Shaping a nanobody against an archaeal CoA transferase

The starting design is a 119-residue nanobody with no reliably predicted seat on its target, a CoA transferase from Archaea (possibly just one domain of it). Every structure and every effect on binding here comes from computation, not measurement.

Target sequence: MPYRAFQAADGEVAIAVGSDAQWAKLVAALELTLPEDAEWSTNPSRVTDRVRVETCVAKAVAPLTRAEVEARLVGVPCAPVNRILEALDDAQAKATGARIETDGVPHVASPHRFHT

Starting nanobody: QVQLQESGGGLVQAGGSLRLSCAASGSSFLFITMGWYRQAPGKLRELVAAITILHRAVYADSVKGRFTISRDNAKNTVYLQMNSLKAEDTAVYYCNAKTFGGAGGRDYWGQGTQVTVSS

Folding the sequences together gives this model.
Amino acid sequence: MPYRAFQAADGEVAIAVGSDAQWAKLVAALELTLPEDAEWSTNPSRVTDRVRVETCVAKAVAPLTRAEVEARLVGVPCAPVNRILEALDDAQAKATGARIETDGVPHVASPHRFHT
Amino acid sequence: QVQLQESGGGLVQAGGSLRLSCAASGSSFLFITMGWYRQAPGKLRELVAAITILHRAVYADSVKGRFTISRDNAKNTVYLQMNSLKAEDTAVYYCNAKTFGGAGGRDYWGQGTQVTVSS
């Protein structure tokens, strides 16, 4: 953690810290001012102190635009909430049965030849 | 080395329920979306449901109100609760996960799990 949306100056940005190394990158990139008693180097320690961790990150994100957050958080999973919703819209378009051939090979004839 | 492993498929009577699970392994990456597609013999693969990292979900019209998608981000696992099953729900169900990344990220696919709904 953190693993949530934060309010930036121009909208919401999702930030997903999946490792302690990504946390360290976030601290440096956002220039966080940590409380003197913060023991947040491990995910369990951040989860135990969730409210203070999230408040600290939220305070640093609030004055930045979503683009500024993304530009700073290289190597930390981060995206504007609208781009997450756009990924869902693409999936929904495929659900309407719009079939787009890719390499001239239809995928319908061979479910066991499912390519990545 | 990401692998998606589906479970929970099988044979069920019409009107019955099944719960599919898909666990991702071999990655510390979080997925921007996870979801379920299905393919019946002789038909195109279609999206059933997808859910974002922020727990926002979309459903195909044919399953709205009957199916519920959820995810556990701590376990890197996506679920599909399928209620009021119909014969037309018979298909191989594939787990899908998309990463963060340029150009829409990378797709990962499971091997599929068979769901068969009998009358």
């Amino acid at each position: 953690m953190p693993y949530r949306a934060f309010q930036a100056a121009d909208g919401e940005v999702a930030i997903a810290v999946g490792s302690d190394a990504q946390w360290a990158k976030l601290v440096a990139a956002l220039e966080l001012t940590l409380p003197e008693d913060a023991e947040w180097s491990t995910n369990p320690s951040r989860v135990t102190d969730r409210v203070r961790v999230e408040t600290c990150v939220a305070k640093a994100v609030a004055p930045l635009t979503r683009a500024e957050v993304e530009a700073r958080l290289v190597g930390v999973p981060c995206a504007p909430v609208n781009r997450i919703l756009e990924a869902l819209d693409d999936a929904q378009a495929k659900a309407t049965g719009a079939r787009i051939e890719t390499d001239g090979v239809p995928h319908v004839a061979s479910p066991h030849r499912f390519h990545t | 080395q990401v692998q998606l492993q589906e479970s929970g498929g099988g044979l069920v009577q019409a009107g019955g329920s099944l719960r599919l699970s898909c666990a991702a392994s071999g990655s510390s990456f979080l997925f921007i979306t996870m979801g379920w597609y299905r393919q019946a013999p002789g038909k195109l693969r279609e999206l059933v449901a997808a859910i974002t990292i922020l727990h926002r979900a979309v459903y195909a019209d044919s399953v709205k109100g009957r199916f519920t998608i959820s995810r556990d981000n701590a376990k890197n696992t996506v679920y599909l609760q399928m209620n009021s099953l119909k014969a037309e729900d018979t298909a191989v169900y594939y787990c899908n996960a998309k990463t963060f990344g340029g150009a829409g990220g990378r797709d990962y696919w499971g091997q599929g799990t068979q769901v068969t709904v009998s009358s």

Each step mutates the incumbent, the best design so far, and is compared with it. Mutations are always in the binder, within the loops CDR1, CDR2 and CDR3. Numbering runs sequentially along each chain and follows no antibody scheme.

What does p.Leu54Phe + p.Arg56Ile + p.Asp107Pro do? Prediction: it scores below the starting design. CDR2 gains an aromatic ring and loses a positive charge, while CDR3 trades an acid for a rigid proline. Neither design has a dependable placement, so contacts cannot explain the drop.

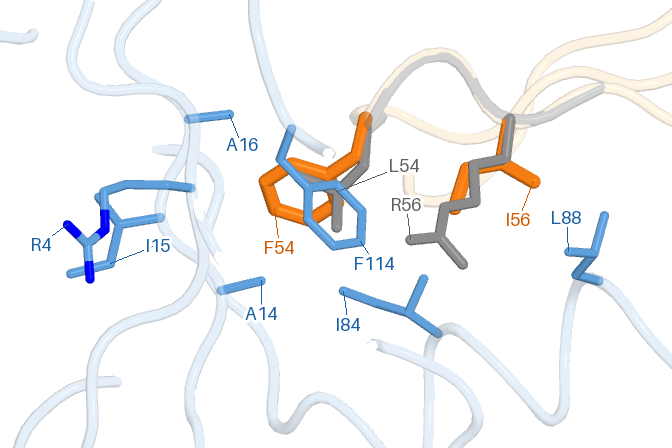
The sites of p.Leu54Phe + p.Arg56Ile, with the old binder laid onto the new pose: old side chains gray, new ones orange, and target residues including Arg4, Ile84 and Leu88 blue. These views use one predicted model apiece and draw its polar contacts as dashes; the text counts only contacts that most of the models share.

How does p.Leu54Phe + p.Tyr59Phe + p.Lys98Arg fare? Prediction: this also scores below the start, which stays the incumbent. The changes enlarge position 54, remove a hydroxyl at 59 and keep a positive charge at 98. The pose remains too uncertain to suggest a cause.

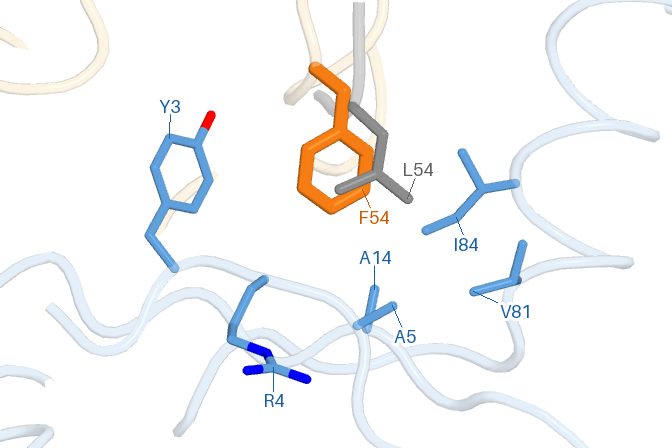
A view of p.Leu54Phe with target residues including Arg4, Ala5 and Val81.

What about p.Val58Lys alone? Prediction: it scores above the start and becomes the incumbent. The nanobody now has a credible pose, with Lys58 of CDR2 resting against the target's helical Leu88. Lysine may suit this spot because its long hydrocarbon stem can cover a leucine while its charged tip stays in polar surroundings.

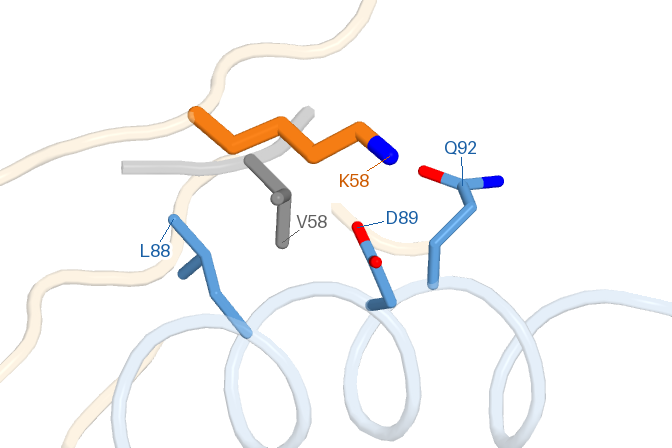
The p.Val58Lys site with target Leu88, Asp89 and Gln92.

Where does p.Leu30Tyr + p.Ile32Lys + p.Thr33Ile land? Prediction: about level with the incumbent, which stays. In CDR1, Tyr30 keeps target Tyr3 and Gly18 and adds Ala16 and Val17, while Ile33 reaches target Leu88 as well as Ala87. Lys32, however, holds only Ile84 of its two target partners. The pose also moves, breaking salt bridges from binder Lys98 and Asp107 to target Asp90 and Lys94. Gains and losses plausibly cancel.

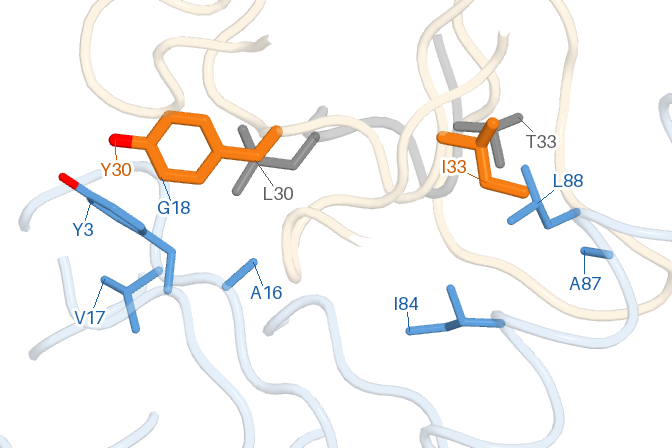
Mutations p.Leu30Tyr + p.Thr33Ile with target residues including Tyr3, Ala16, Ala87 and Leu88.

What follows from p.Ser28Arg + p.Gly105Glu? Prediction: the pair scores above the incumbent and is kept. Gly105 had no stable partner, whereas Glu105 lies against target Arg83 and forms a salt bridge with it. Position 28 merely swaps a faint contact with target Gln22 for one with Pro77. The charge pair is a tempting explanation, but the binder also shifts, carrying its Leu30 from target Tyr3 to Pro77, Cys78 and Ala79.

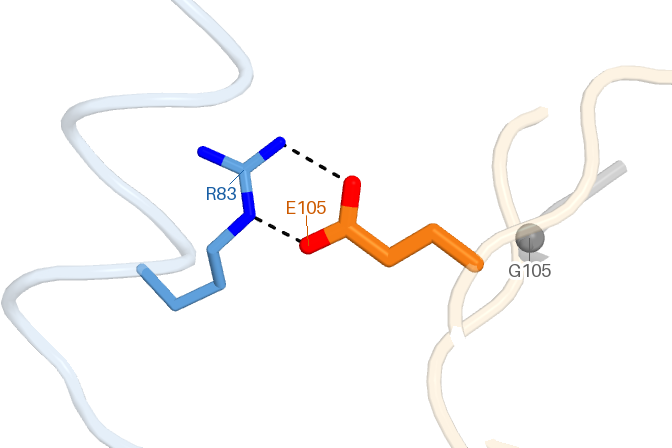
The p.Gly105Glu site with target Arg83.

How does p.Leu30Pro + p.Thr52Ile + p.Phe100Gly compare? Prediction: it scores far below the incumbent, with no trustworthy pose. Binder Phe100 had covered target Glu70, Ala79, Pro80 and Arg83, which glycine has no side chain to do. Proline constrains the CDR1 backbone, and Ile52 adds bulk where threonine already met target Ile84 and Leu88. Any of these could be responsible.

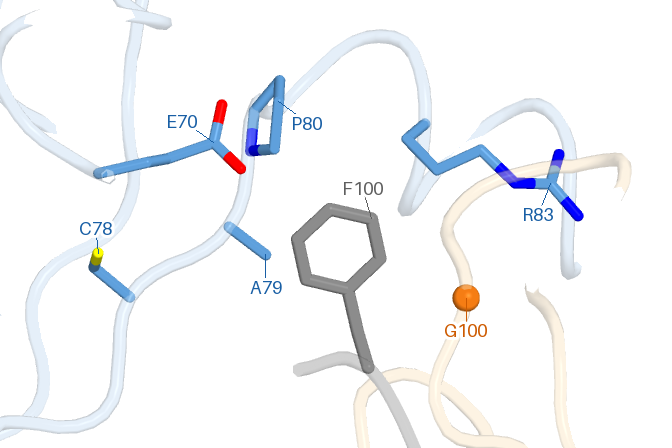
A view of p.Phe100Gly, laid onto the earlier design's pose, with target residues including Ala79, Pro80 and Arg83.

What happens with p.Ile32Tyr? Prediction: the score falls below the incumbent's. Ile32 sat against target Ile84 and Ala87, but tyrosine finds no lasting contact. As the binder moves, its Leu30 loses target Cys78 and Ala79, and its Phe100 loses Glu70. Since this mutation comes alone, it suggests that this hydrophobic site prefers a compact aliphatic side chain to a large ring.

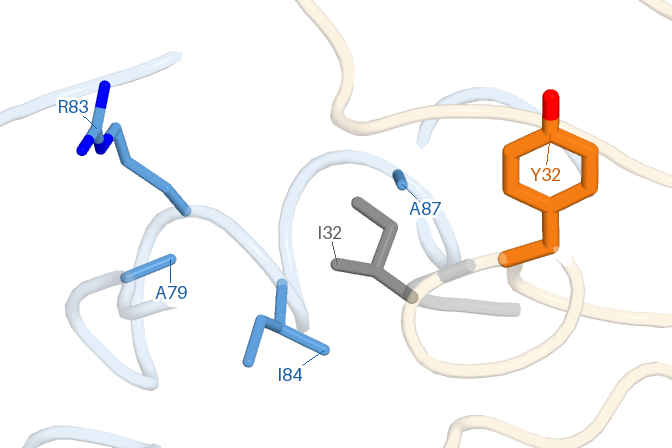
The p.Ile32Tyr site with target Ala79, Arg83, Ile84 and Ala87.

And p.Leu30Lys + p.Arg56Lys + p.Ala57Val? Prediction: far below the incumbent, and the placement becomes unreliable. Lys30 brings a charge to where leucine met the nonpolar target stretch from Pro77 to Ala79, a likely cost. Yet binder Arg56 had leaned on target Leu85 and Ala57 had grazed Leu88, so the CDR2 changes may matter too.

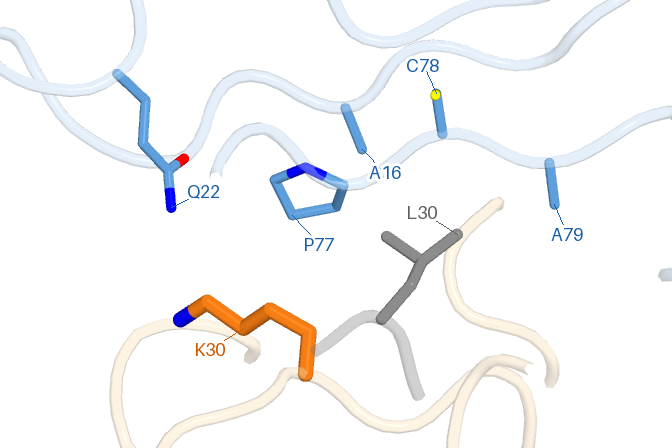
A view of p.Leu30Lys with target residues including Pro77, Cys78 and Ala79.

What comes of p.Lys98Ile + p.Ala103Gly? Prediction: this step scores above the incumbent and replaces it. Lys98 touched target Ala87 but sat near two other positive charges, target Arg83 and Lys94. Ile98 only brushes Ala87 and Lys94, and position 103 has no steady partner before or after. Relief of repulsion therefore looks more likely than improved packing, though the pose changes too.

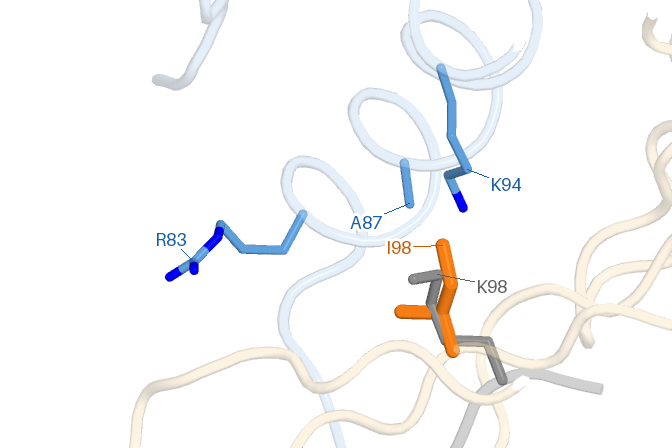
The p.Lys98Ile site with target Arg83, Ala87 and Lys94.

How does p.Arg28Asp + p.Thr33Ile + p.Gly101Leu turn out? Prediction: it scores far above the incumbent, and all three carry forward. Ile33 turns threonine's glancing contacts into real packing with target Ile84, Ala87 and Leu88. Leu101 covers target Gly75, Val76 and Pro77, where glycine had no hold, and Asp28 gains a backbone hydrogen bond to target Gln22. Binder Leu30 meanwhile moves to target Tyr3 and Ala16. Burying two nonpolar patches probably helps, but the credit cannot be divided.

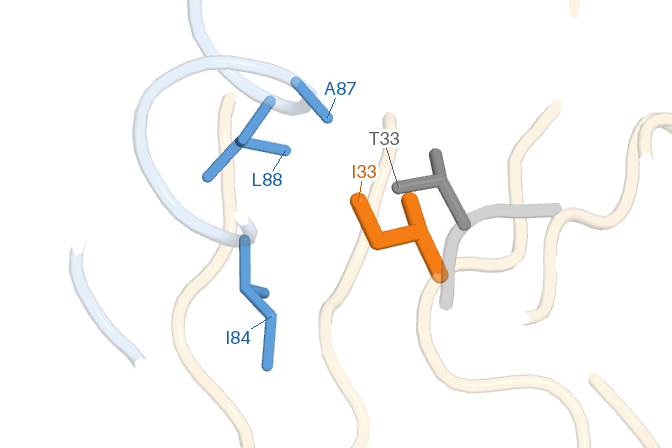
A view of p.Thr33Ile with target Ile84, Ala87 and Leu88.

What is the effect of p.Thr52Tyr + p.Phe100Tyr + p.Glu105Phe? Prediction: the variant drops far below the incumbent and cannot be placed with confidence. Tyrosine may be too large for Thr52's spot against target Ile84 and Leu88. Binder Phe100 had paired its backbone with target Cys78 and lain against Ala79 and Arg83, a fit that an added hydroxyl could disturb. Glu105 has no steady contact in this incumbent, so its part is unclear.

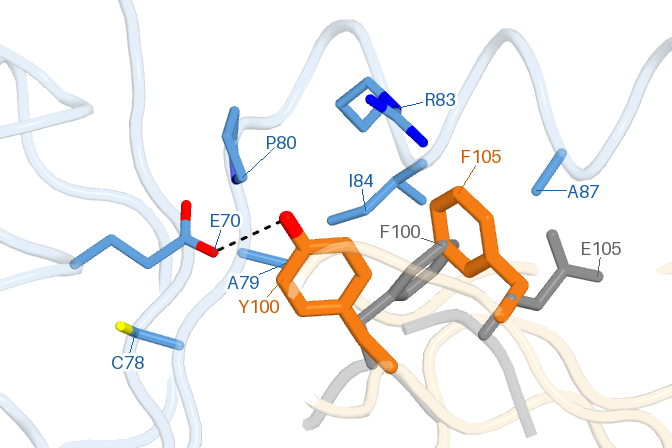
Mutations p.Phe100Tyr + p.Glu105Phe with target residues including Cys78, Ala79 and Arg83.

What about p.Phe29Asp + p.Arg106Tyr? Prediction: scoring above the incumbent, this pair is adopted. Asp29 preserves phenylalanine's contact with target Pro77 and adds a hydrogen bond to Gln22, whose amide is a natural partner for a carboxylate. Binder Asp28 gives up its own bond to Gln22 and settles against target Ser19. Tyr106 makes a marginal contact with target His107, where arginine had none. The rearranged polar contacts may explain the gain.

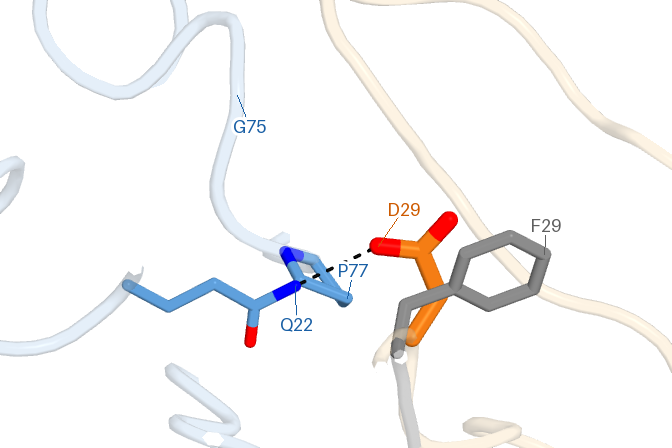
The p.Phe29Asp site with target Gln22, Gly75 and Pro77.

Where does p.Leu30Val + p.Leu101Met + p.Gly102Ile place? Prediction: below the incumbent. The shorter Val30 keeps target Tyr3 and Ala16 but no longer reaches Val17 or Gly18. Met101 loses leucine's hold on target Val76 and Pro77, and Ile102 loses glycine's light touch on Val74. The salt bridge from binder Asp107 to target Lys94 also goes, so the cost seems spread over a thinner interface.

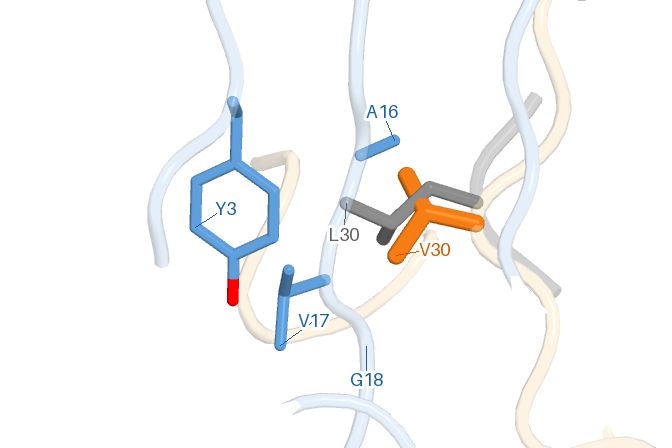
A view of p.Leu30Val with target Tyr3, Ala16, Val17 and Gly18.

How does p.Leu30Ile + p.Leu54Phe + p.Gly102Asn do? Prediction: it roughly ties with the incumbent and is not kept. Ile30 retains leucine's target partners except Val17, and Asn102 adds a hydrogen bond to the backbone of target Gly75. Phe54 stays on target Val81 but exchanges Arg4 and Ala5 for Ile84 and Leu85. This looks like a trade of contacts with little net effect.

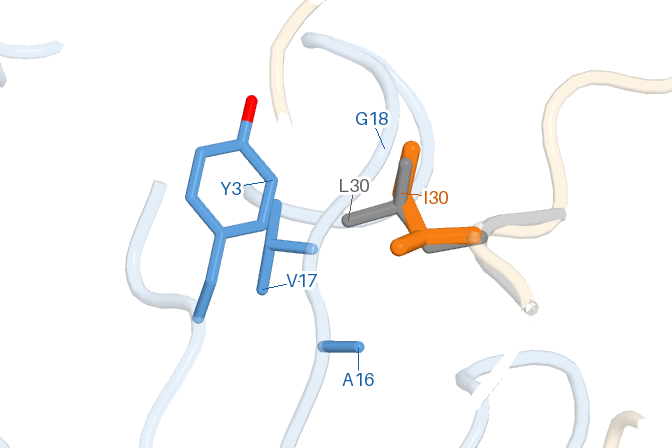
The p.Leu30Ile site with target Tyr3, Ala16, Val17 and Gly18.

And p.Leu30Ile + p.Thr99Leu + p.Gly102Asn? Prediction: this combination scores above the incumbent and takes over. Leu99 sits against the ring of target Pro77, which threonine only skimmed. Asn102 again bonds to the target's Gly75 backbone and also contacts Val74, while Ile30 meets target Tyr3, Ala16 and Gly18. Relative to the previous step, the advantage could come from adding Leu99, retaining Leu54, or both.

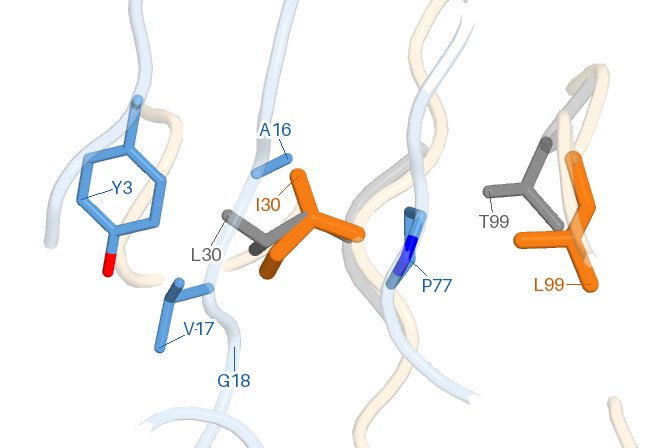
Mutations p.Leu30Ile + p.Thr99Leu with target residues including Tyr3, Ala16 and Pro77.

What does p.Ala50Val + p.Leu101Phe + p.Tyr106Ser give? Prediction: a score below the incumbent's. Val50 makes fuller contact with target Leu88, Phe101 covers the same target residues as leucine, and position 106 is unengaged either way. The shifted binder gains backbone hydrogen bonds to target Glu70 and Arg83 but loses some packing with Val74, Cys78 and Ile84. These contacts do not clearly explain the decline.

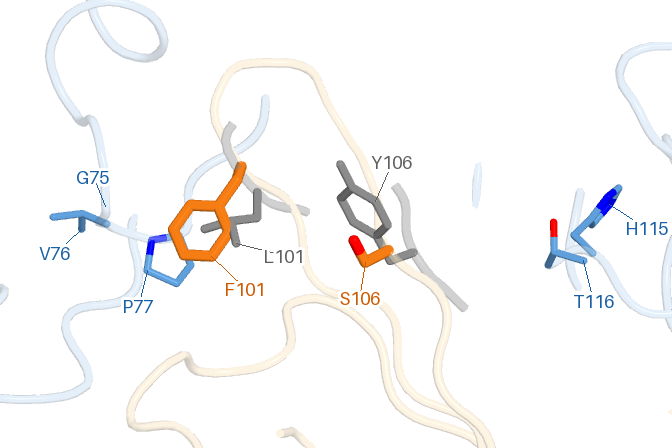
Mutations p.Leu101Phe + p.Tyr106Ser with target Gly75, Val76, Pro77, His115 and Thr116.

How does p.Leu54Arg + p.Leu99Gly + p.Gly103Ala fare? Prediction: it scores far below the incumbent, and the pose is no longer dependable. Leu54 had nestled against target Arg4, Ala5 and Val81, so arginine there might be repelled by Arg4. Gly99 removes the side chain covering target Pro77, and Ala103 may restrict the shape of CDR3. Their effects cannot be separated.

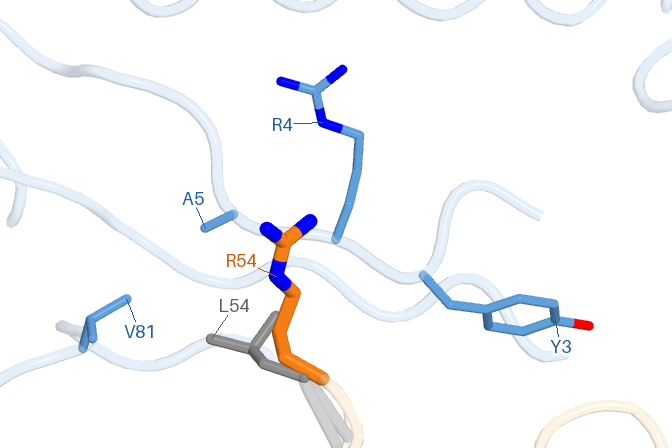
A view of p.Leu54Arg, laid onto the earlier design's pose, with target Tyr3, Arg4, Ala5 and Val81.

What happens with p.Ile53Leu + p.Leu54Val + p.Leu99Tyr? Prediction: the score lands far below the incumbent's. Leu53 keeps isoleucine's contacts with target Tyr3 and Ala16, but Val54 loses target Arg4 and Val81 and hardly reaches Ala5. Tyr99 no longer holds target Pro77. Losing the packing of both leucines is the likeliest cause.

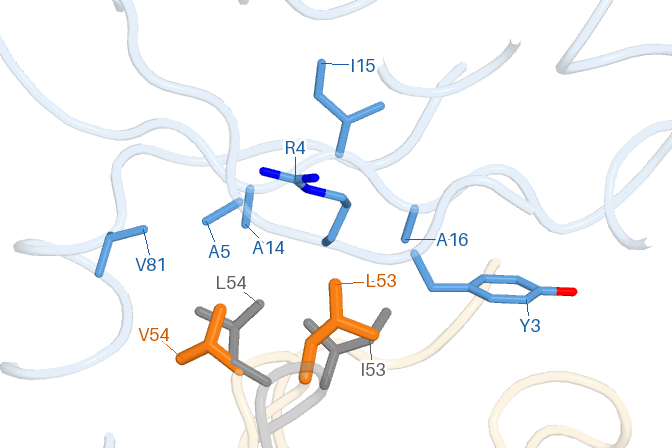
Mutations p.Ile53Leu + p.Leu54Val with target residues including Tyr3, Arg4, Ala5 and Val81.

The best design overall is the incumbent produced by p.Leu30Ile + p.Thr99Leu + p.Gly102Asn. It scores far above the start and has a confidently predicted interface. Altogether it carries p.Ser28Asp + p.Phe29Asp + p.Leu30Ile + p.Thr33Ile + p.Val58Lys + p.Lys98Ile + p.Thr99Leu + p.Gly101Leu + p.Gly102Asn + p.Ala103Gly + p.Gly105Glu + p.Arg106Tyr.

Final nanobody: QVQLQESGGGLVQAGGSLRLSCAASGSDDIFIIMGWYRQAPGKLRELVAAITILHRAKYADSVKGRFTISRDNAKNTVYLQMNSLKAEDTAVYYCNAILFLNGGEYDYWGQGTQVTVSS

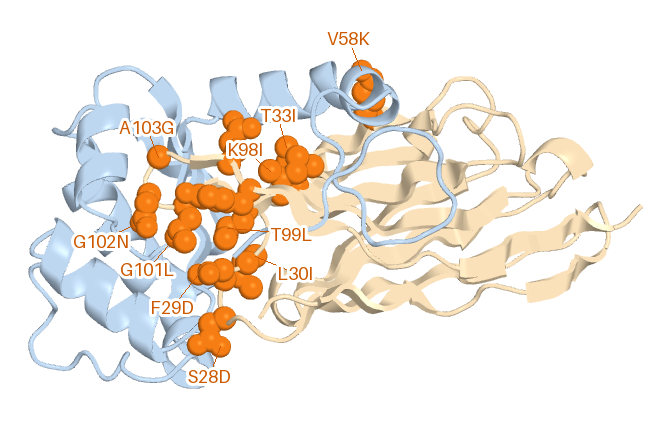
The whole final complex, with the target pale blue, the binder pale orange and side chains that differ from the start as orange spheres.

So what does this target want? The predictions favor well-fitted, mostly aliphatic side chains on three patches. Binder Ile32, Ile33, Thr52 and the stem of Lys58 cover the target's helical face at Ile84, Ala87 and Leu88. Binder Ile30, Ile53 and Leu54 meet the target's strands around Tyr3 to Ala5 and Ala16. In CDR3, Leu99, Phe100 and Leu101 follow target Gly75 to Ala79, with Phe100 pairing backbone to backbone with Cys78. Framework residues Tyr37 and Leu47 extend the footprint around target Ala91.

Around these patches, the predictions favor matched polar partners. Binder Asp29, Lys58 and Asn102 hydrogen-bond to target Gln22, the Asp89 backbone and the Gly75 backbone, respectively. Target Arg83 and Lys94 are met by binder acids at 105 and 107, with a neutral residue at 98.

The clearest thing to avoid is tyrosine at binder position 32, which scores lower on its own. The other warnings come from combined mutations and are less certain: proline, lysine or valine at 30, more bulk at 52, arginine or valine at 54, glycine or tyrosine at 99 or 100, and methionine or phenylalanine at 101.